Mutating a nanobody against Imm1

The target is the immunity protein Imm1 from Thauera: MVFKFILALLTNDVLASFLMKWNVQWSDWNSVFERNVATSNEAFTLLDEVRDTAKIPAIVEFFNHEGVSLGIGIGREKTVLTFQKSNDPPYFISIGESNSSGTTTFCYGTEESEYLERNLVDLDSGFRAVQEFLLSGEMPRTLQWEML

The starting nanobody, numbered sequentially rather than by an antibody scheme: QVQLQESGGGLVQAGGSLRLSCAASGRTFSIKAIGWFRQAPGKEREFVATIGWSGGRTYYTDSVKGRFTISRDNAKNTVYLQMNSLKPDDTAVYYCAALHRYLTITPDPSYYNYWGQGTQVTVSS

Predicted structure:
Amino acid sequence: MVFKFILALLTNDVLASFLMKWNVQWSDWNSVFERNVATSNEAFTLLDEVRDTAKIPAIVEFFNHEGVSLGIGIGREKTVLTFQKSNDPPYFISIGESNSSGTTTFCYGTEESEYLERNLVDLDSGFRAVQEFLLSGEMPRTLQWEML
Amino acid sequence: QVQLQESGGGLVQAGGSLRLSCAASGRTFSIKAIGWFRQAPGKEREFVATIGWSGGRTYYTDSVKGRFTISRDNAKNTVYLQMNSLKPDDTAVYYCAALHRYLTITPDPSYYNYWGQGTQVTVSS
Repeated sequence: MVFKFILALLTNDVLASFLMKWNVQWSDWNSVFERNVATSNEAFTLLDEVRDTAKIPAIVEFFNHEGVSLGIGIGREKTVLTFQKSNDPPYFISIGESNSSGTTTFCYGTEESEYLERNLVDLDSGFRAVQEFLLSGEMPRTLQWEML
Repeated sequence: QVQLQESGGGLVQAGGSLRLSCAASGRTFSIKAIGWFRQAPGKEREFVATIGWSGGRTYYTDSVKGRFTISRDNAKNTVYLQMNSLKPDDTAVYYCAALHRYLTITPDPSYYNYWGQGTQVTVSS
């Protein structure tokens, strides 16, 4: 924590932007957390750290510098994914195989938000989609999506 | 993080043998499987073999079956690739890679999250 704060203060914004590939954000009820990652190793290490340390299940969002983002739910037995091509609509959510009308929650923007069980996918599918996004910057093609 | 270090590469005559090692360190509980991949100059990285980190099934590409054996030593956090009956076509940089614990084992290198630096294997005719 302190090292990242010091590094951000010692480097100019241009240099930091050149080295950064993704800005990653998540939250709990009290705080918004943020980290920059540049590699798949760093991204997946961060996802493990969030699972291990988060107080409640959370959406972890990966933003590129153009505002394209992928979100993934961390902390439950299944996950949900979201995608957007810009800060503006349309927004997309994953489609799973459940026929249930139930819901689950993930924290987003410091609030627990409900997600339909029909939109949940298994962790394998979710983590494959994260890797696909990290490599291409595009909507992962290994999932089915619907517009919100 | 997970860190991987390969060793054991070198020059060998056709028909000879080498044993590659892949030592894992860091968050090793995050590993589902270790795979070996190889890349010859001008070619895409290709799957060679994989083994589950906690034990279980091994998988091999067809061209190495019966000649290569993948194994692990849990006490040393190390995976080995025993390569016998080597052919000039086996010449490549060999990489070990780790698949994240939530993923299903796959021969597709694009899904492996952690990579070693590579070790050169050269088989002379």

All structures and outcomes here are computed predictions, and real binding may differ.

Can you predict which way N to D at binder position 113 shifts affinity? Downward; predicted affinity drops. In the starting design, this CDR3 asparagine rests against the target's F44, but the mutant cannot be placed reliably on the target. Aspartate is almost the same size, so the likely difficulty is a negative charge beside an aromatic ring. The starting design remains the reference, the design that each mutant is built from and compared with.

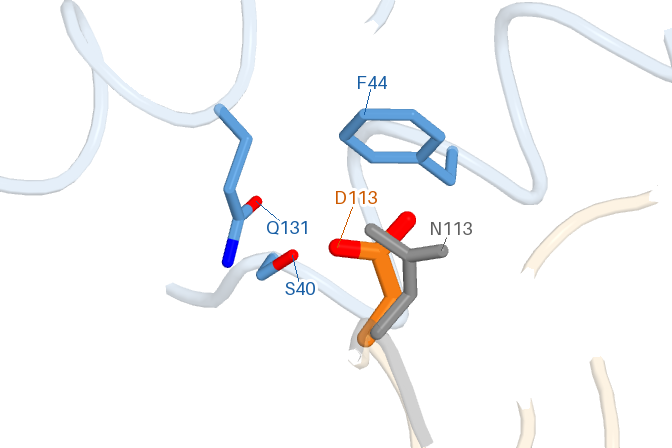
N to D at position 113 on the reference pose, with the old side chain gray, the new one orange and target residues S40, F44 and Q131 blue. Here and below, any dashes link polar atoms that lie close in one sampled model; the text counts only contacts that most of the models share.

Would H to L at position 100, T to L at 106, Y to R at 111 and Y to S at 112 together strengthen the grip? No, the modelled grip weakens, and no dependable complex emerges. In the reference CDR3, H100 lies against target F44, D48 and F127 and hydrogen-bonds to D48, while Y111 leans on target R128 and Q131. Binder T106 and Y112 only graze the surface. Losing H100 or Y111 seems the likelier cause, though this mutant cannot separate them.

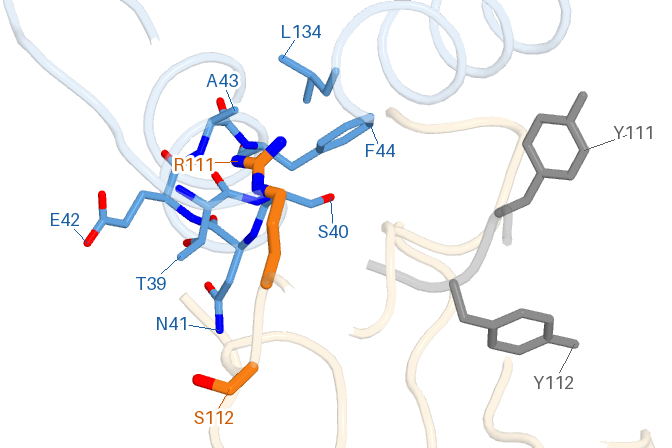
Y to R at position 111 and Y to S at 112 on the reference pose, with target residues including S40, N41 and F44.

Would S to Y at position 110 compromise the binder's hold? Unlikely; the hold is expected to tighten. This CDR3 residue keeps its backbone hydrogen bond to target Q131, and the ring now reaches E132 and L135 on the same helix. Covering a hydrophobic leucine that serine leaves untouched plausibly explains the gain. This mutant becomes the reference.

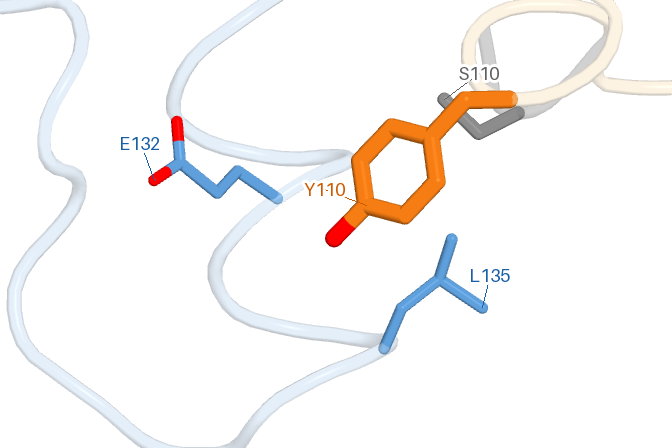
S to Y at position 110, with target E132 and L135.

Which direction does binding move with Y to R at position 110? Downward, in the prediction. Arginine retains the backbone bond to target Q131 and the contact with L135, but loses contact with E132 and forms no salt bridge to it. Fitting against this patch appears to matter more than offering an opposite charge. The reference keeps Y110.

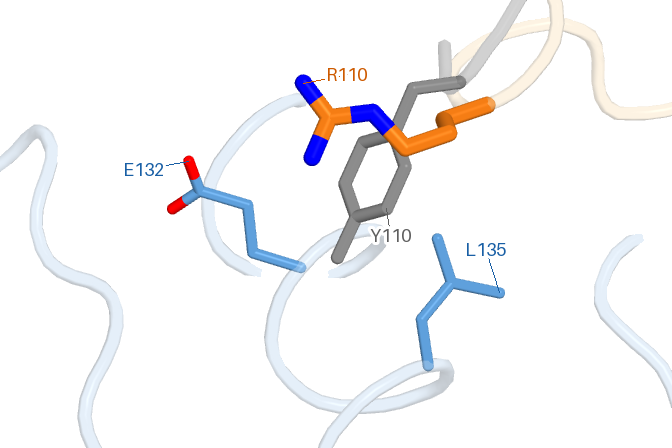
Y to R at position 110, with target E132 and L135.

Which way would you expect L to I at position 103 to shift affinity? Upward; computed affinity rises. Either side chain sits against target F127 and R128, so the direct contacts do not explain the difference. Elsewhere in CDR3, Y114 gains contact with target F44, and N113 loses a hydrogen bond to target S40. Isoleucine branches closer to the backbone and may settle the loop differently. I103 is carried forward.

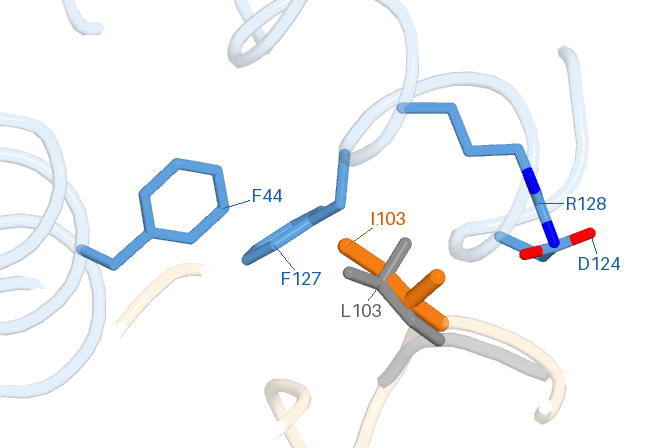
L to I at position 103, with target F44, D124, F127 and R128.

Would the grip be stronger with R to S at position 27, R to E at 101, Y to S at 102 and Y to H at 111? No, it is predicted to be far weaker, with no trustworthy placement of the binder. In the reference, R27 of CDR1 forms a salt bridge with target D52. In CDR3, Y102 contacts target R51, L123 and F127, and Y111 hydrogen-bonds to target E132. Binder R101 sits near the target's positive R51, so glutamate looks attractive there, but any benefit is hidden in this combination. The reference stands.

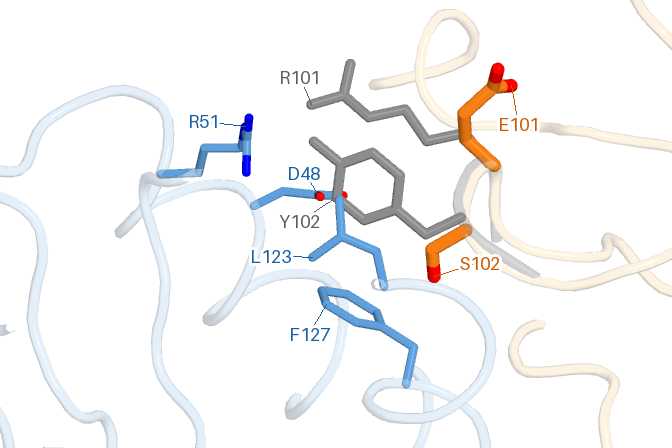
Y to S at position 102 and R to E at 101 on the reference pose, with target D48, R51, L123 and F127.

Is T to I at position 28 likely to loosen the hold? Probably not; the modelled hold stays about the same. Neither residue at this CDR1 position makes lasting contact with the target, so the extra hydrophobic surface presumably has nothing to bury itself against. The reference keeps T28.

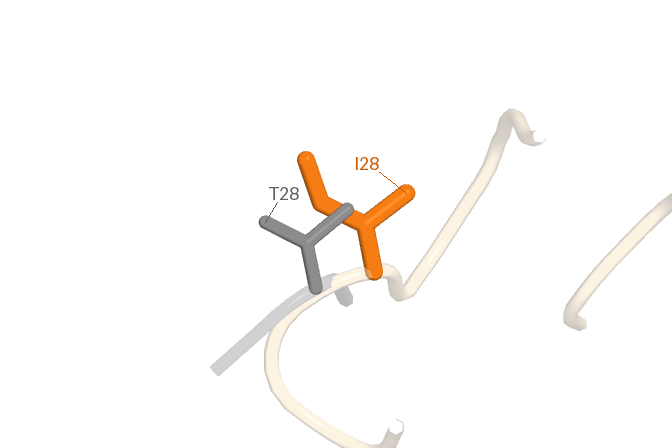
T to I at position 28, with no target residue near enough to draw.

Where does binding go with S to N at position 30? Down, according to the prediction. This CDR1 serine hydrogen-bonds to target D48. Asparagine keeps that bond, presses against D48 and also bonds to target R51, so the contacts do not account for the loss. The larger amide may be awkward to accommodate, and added contacts need not mean a better design. S30 stays.

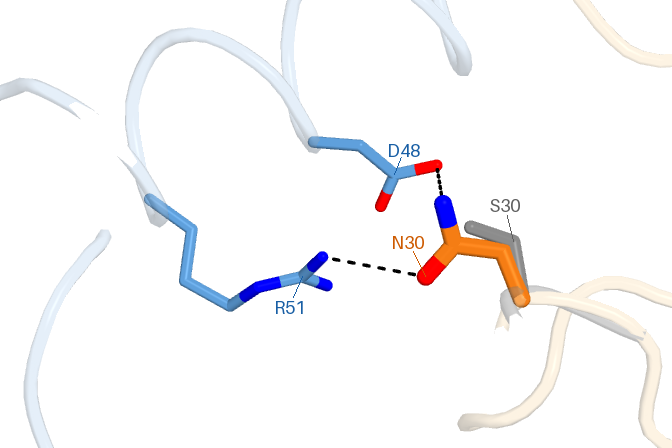
S to N at position 30, with target D48 and R51.

Can you predict how F to K at position 29, together with G to D at 55, shifts affinity? Upward; affinity is expected to rise. F29 in CDR1 only brushes target D52, and K29 has no persistent contact, nor does either residue at position 55 in CDR2. Binder R27, however, now lies against target D48. The benefit may be an indirect adjustment of CDR1, but neither mutation can be credited alone. Both enter the reference.

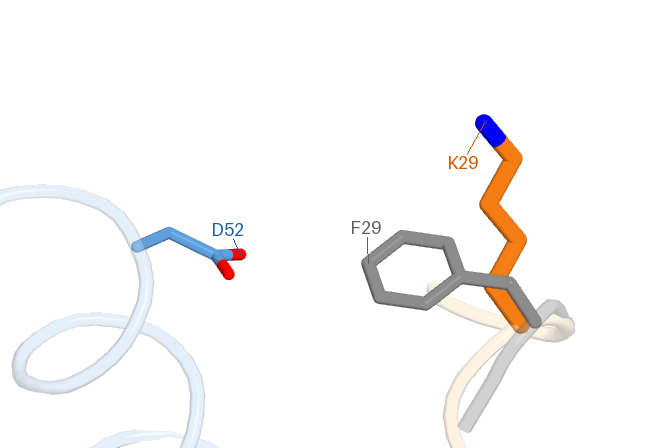
F to K at position 29, with target D52.

Would Y to L at position 102 strengthen the grip? No, the computed grip weakens. The CDR3 tyrosine hydrogen-bonds to target R51 and lies across R51, L123 and F127. Leucine loses both that bond and the L123 contact, which may be the cost. Binder R101 gains salt bridges to target D48 and D52, and binder T106 meets target R128, yet these do not compensate. The reference is unchanged.

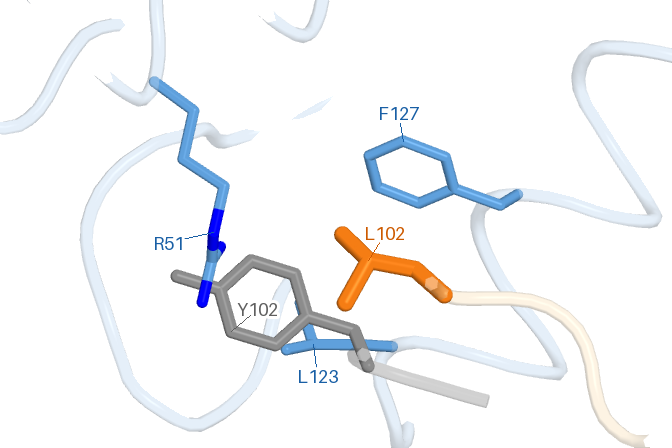
Y to L at position 102, with target R51, L123 and F127.

Would Y to R at position 111, on its own, compromise the hold? Yes, the predicted hold is far weaker, and the binder has no convincing position on the target. The tyrosine lies along target R128, Q131 and E132 and hydrogen-bonds to E132. Arginine could in principle pair with that glutamate, but it removes the ring and would bring positive charge near R128. This suggests that losing Y111 also contributed in the earlier combinations. It stays in the reference.

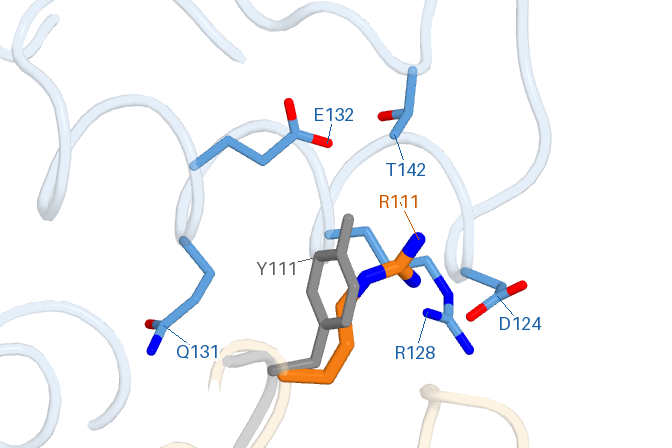
Y to R at position 111 on the reference pose, with target residues including R128, Q131 and E132.

Which direction does binding move with R to G at position 101? Sharply downward, as modelled. Glycine removes an apparent repulsion from target R51, but the binder shifts on the target: its S30 loses the hydrogen bond to target D48, and its Y102 no longer rests on R51. Glycine's flexibility may unsettle a loop shape that arginine supports. R101 is retained.

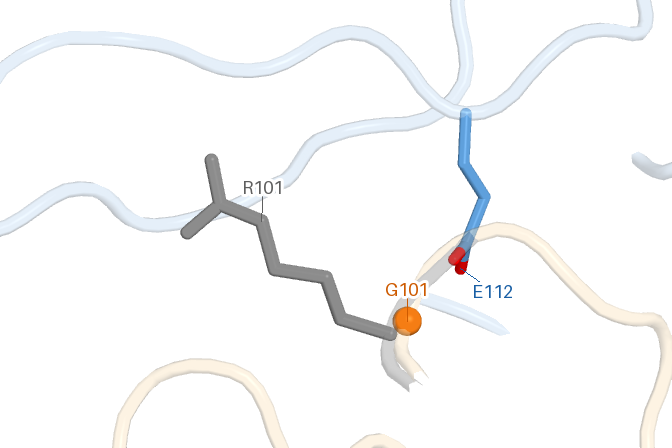
R to G at position 101, with the reference binder laid onto the mutant's pose and target E112 drawn.

What shift in affinity would you predict from Y to N at position 102, T to E at 104, Y to M at 110 and N to M at 113? An upward one; predicted affinity rises, and this CDR3 mutant becomes the reference. N102 gives up target R51 but, unlike leucine, keeps L123 as well as F127, and its backbone bonds to that of target D124. E104 preserves backbone bonds to target D124 and R128, while packing replaces threonine's additional hydrogen bond to D124. M110 makes the same contacts as tyrosine.

Binder M113 trades hydrogen bonds to target N41 and Q131 for close contact with S40, F44 and Q131, and its nonpolar chain plausibly suits F44 better than the earlier aspartate. Meanwhile, binder Y112 loses a backbone bond to target Q131, and binder Y114 leaves F44. The gain belongs to the set, since no mutation is tested alone.

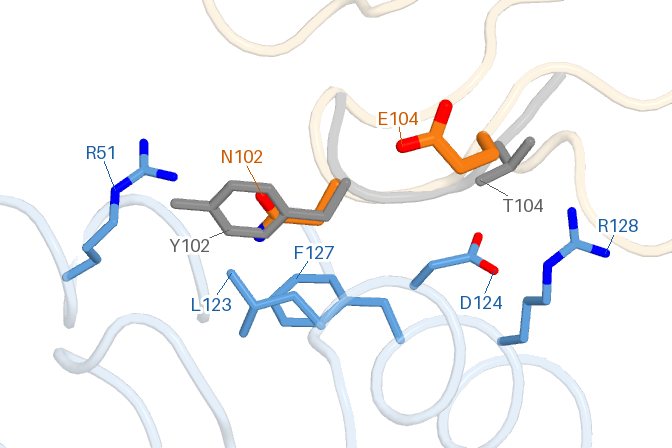
Y to N at position 102 and T to E at 104, with target R51, L123, D124, F127 and R128.

Would K to G at position 29 give a stronger grip? No, predicted binding stays roughly where it was. Neither residue engages the target steadily, which suggests that the earlier gain does not depend on the lysine side chain itself. The reference keeps K29.

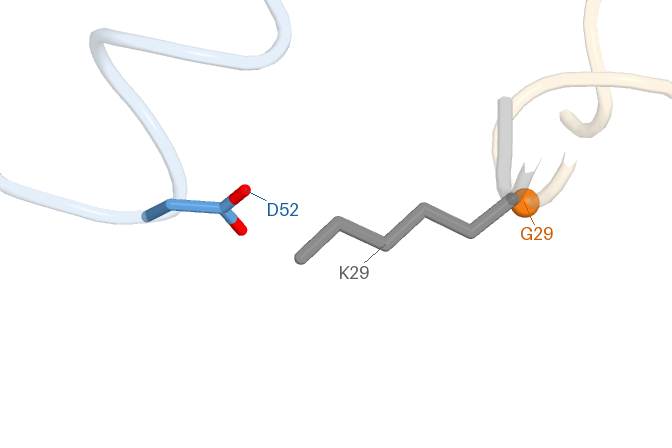
K to G at position 29, with target D52.

Would the hold suffer from K to N at position 29 with Y to M at 112? Unlikely; the computed hold is about the same. Position 29 still lacks a stable contact, and either residue at 112 only skims target Q131. Binder E104 now lies near the similarly charged target D124, with no evident net cost. Neither mutation is kept.

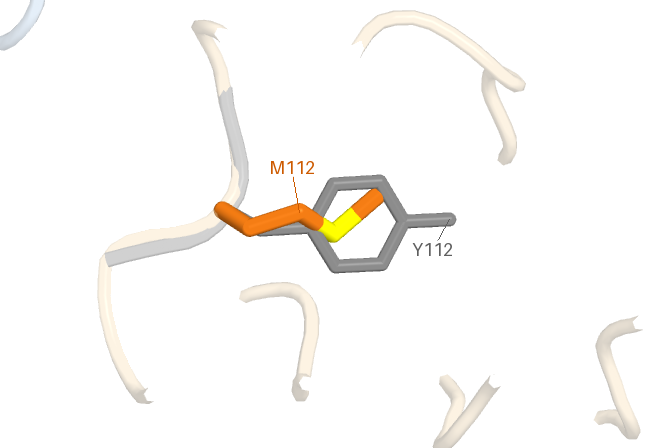
Y to M at position 112, with no target residue near enough to draw.

Which way does binding move with I to D at position 103 and T to S at 106? Far downward in the prediction, which yields no reliable complex. In the reference, I103 sits against target F127 and R128, and T106 also contacts R128. Aspartate might seem a partner for that arginine, but burying a charge beside phenylalanine is probably costly. The loss of threonine's methyl group may contribute too. The reference stands.

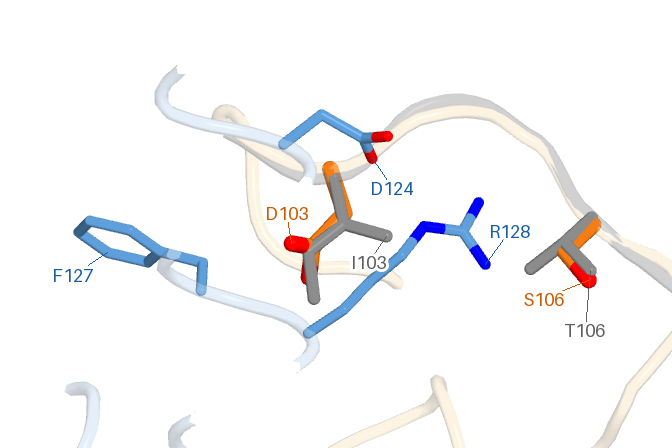
I to D at position 103 and T to S at 106 on the reference pose, with target D124, F127 and R128.

The best design carries K29, D55, N102, I103, E104, M110 and M113, and is predicted to bind far better than the start: QVQLQESGGGLVQAGGSLRLSCAASGRTKSIKAIGWFRQAPGKEREFVATIGWSDGRTYYTDSVKGRFTISRDNAKNTVYLQMNSLKPDDTAVYYCAALHRNIEITPDPMYYMYWGQGTQVTVSS

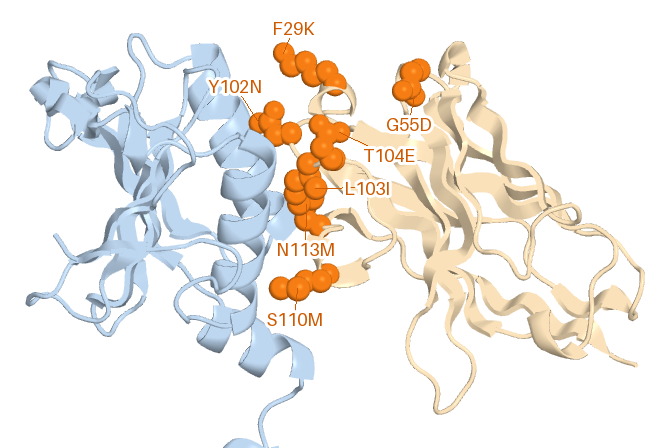
The final complex, with the target pale blue, the binder pale orange and side chains that differ from the start as orange spheres.

Against this target, the predictions favor a CDR3 that covers the hydrophobic patches on its helices: isoleucine at 103 against target F127, tyrosine or methionine at 110 against target E132 and L135, and tyrosine at 111 along target R128, Q131 and E132. As part of a combination, they also favor methionine at 113 on target F44 and an asparagine at 102 that keeps contact with target L123. Polar contacts surround this packing, with binder H100 and a small serine at 30 bonding to target D48, binder R27 pairing with target D52, and the backbone at 104 bonding to target D124 and R128.

Binder positions 28, 29 and 112 appear tolerant of change. The predictions disfavor aspartate at 113 and probably 103, arginine at 110 or 111, leucine at 102, asparagine at 30 and glycine at 101. Above all, they favor keeping a well-fitted side chain over replacing it with a charge merely because an opposite charge lies nearby.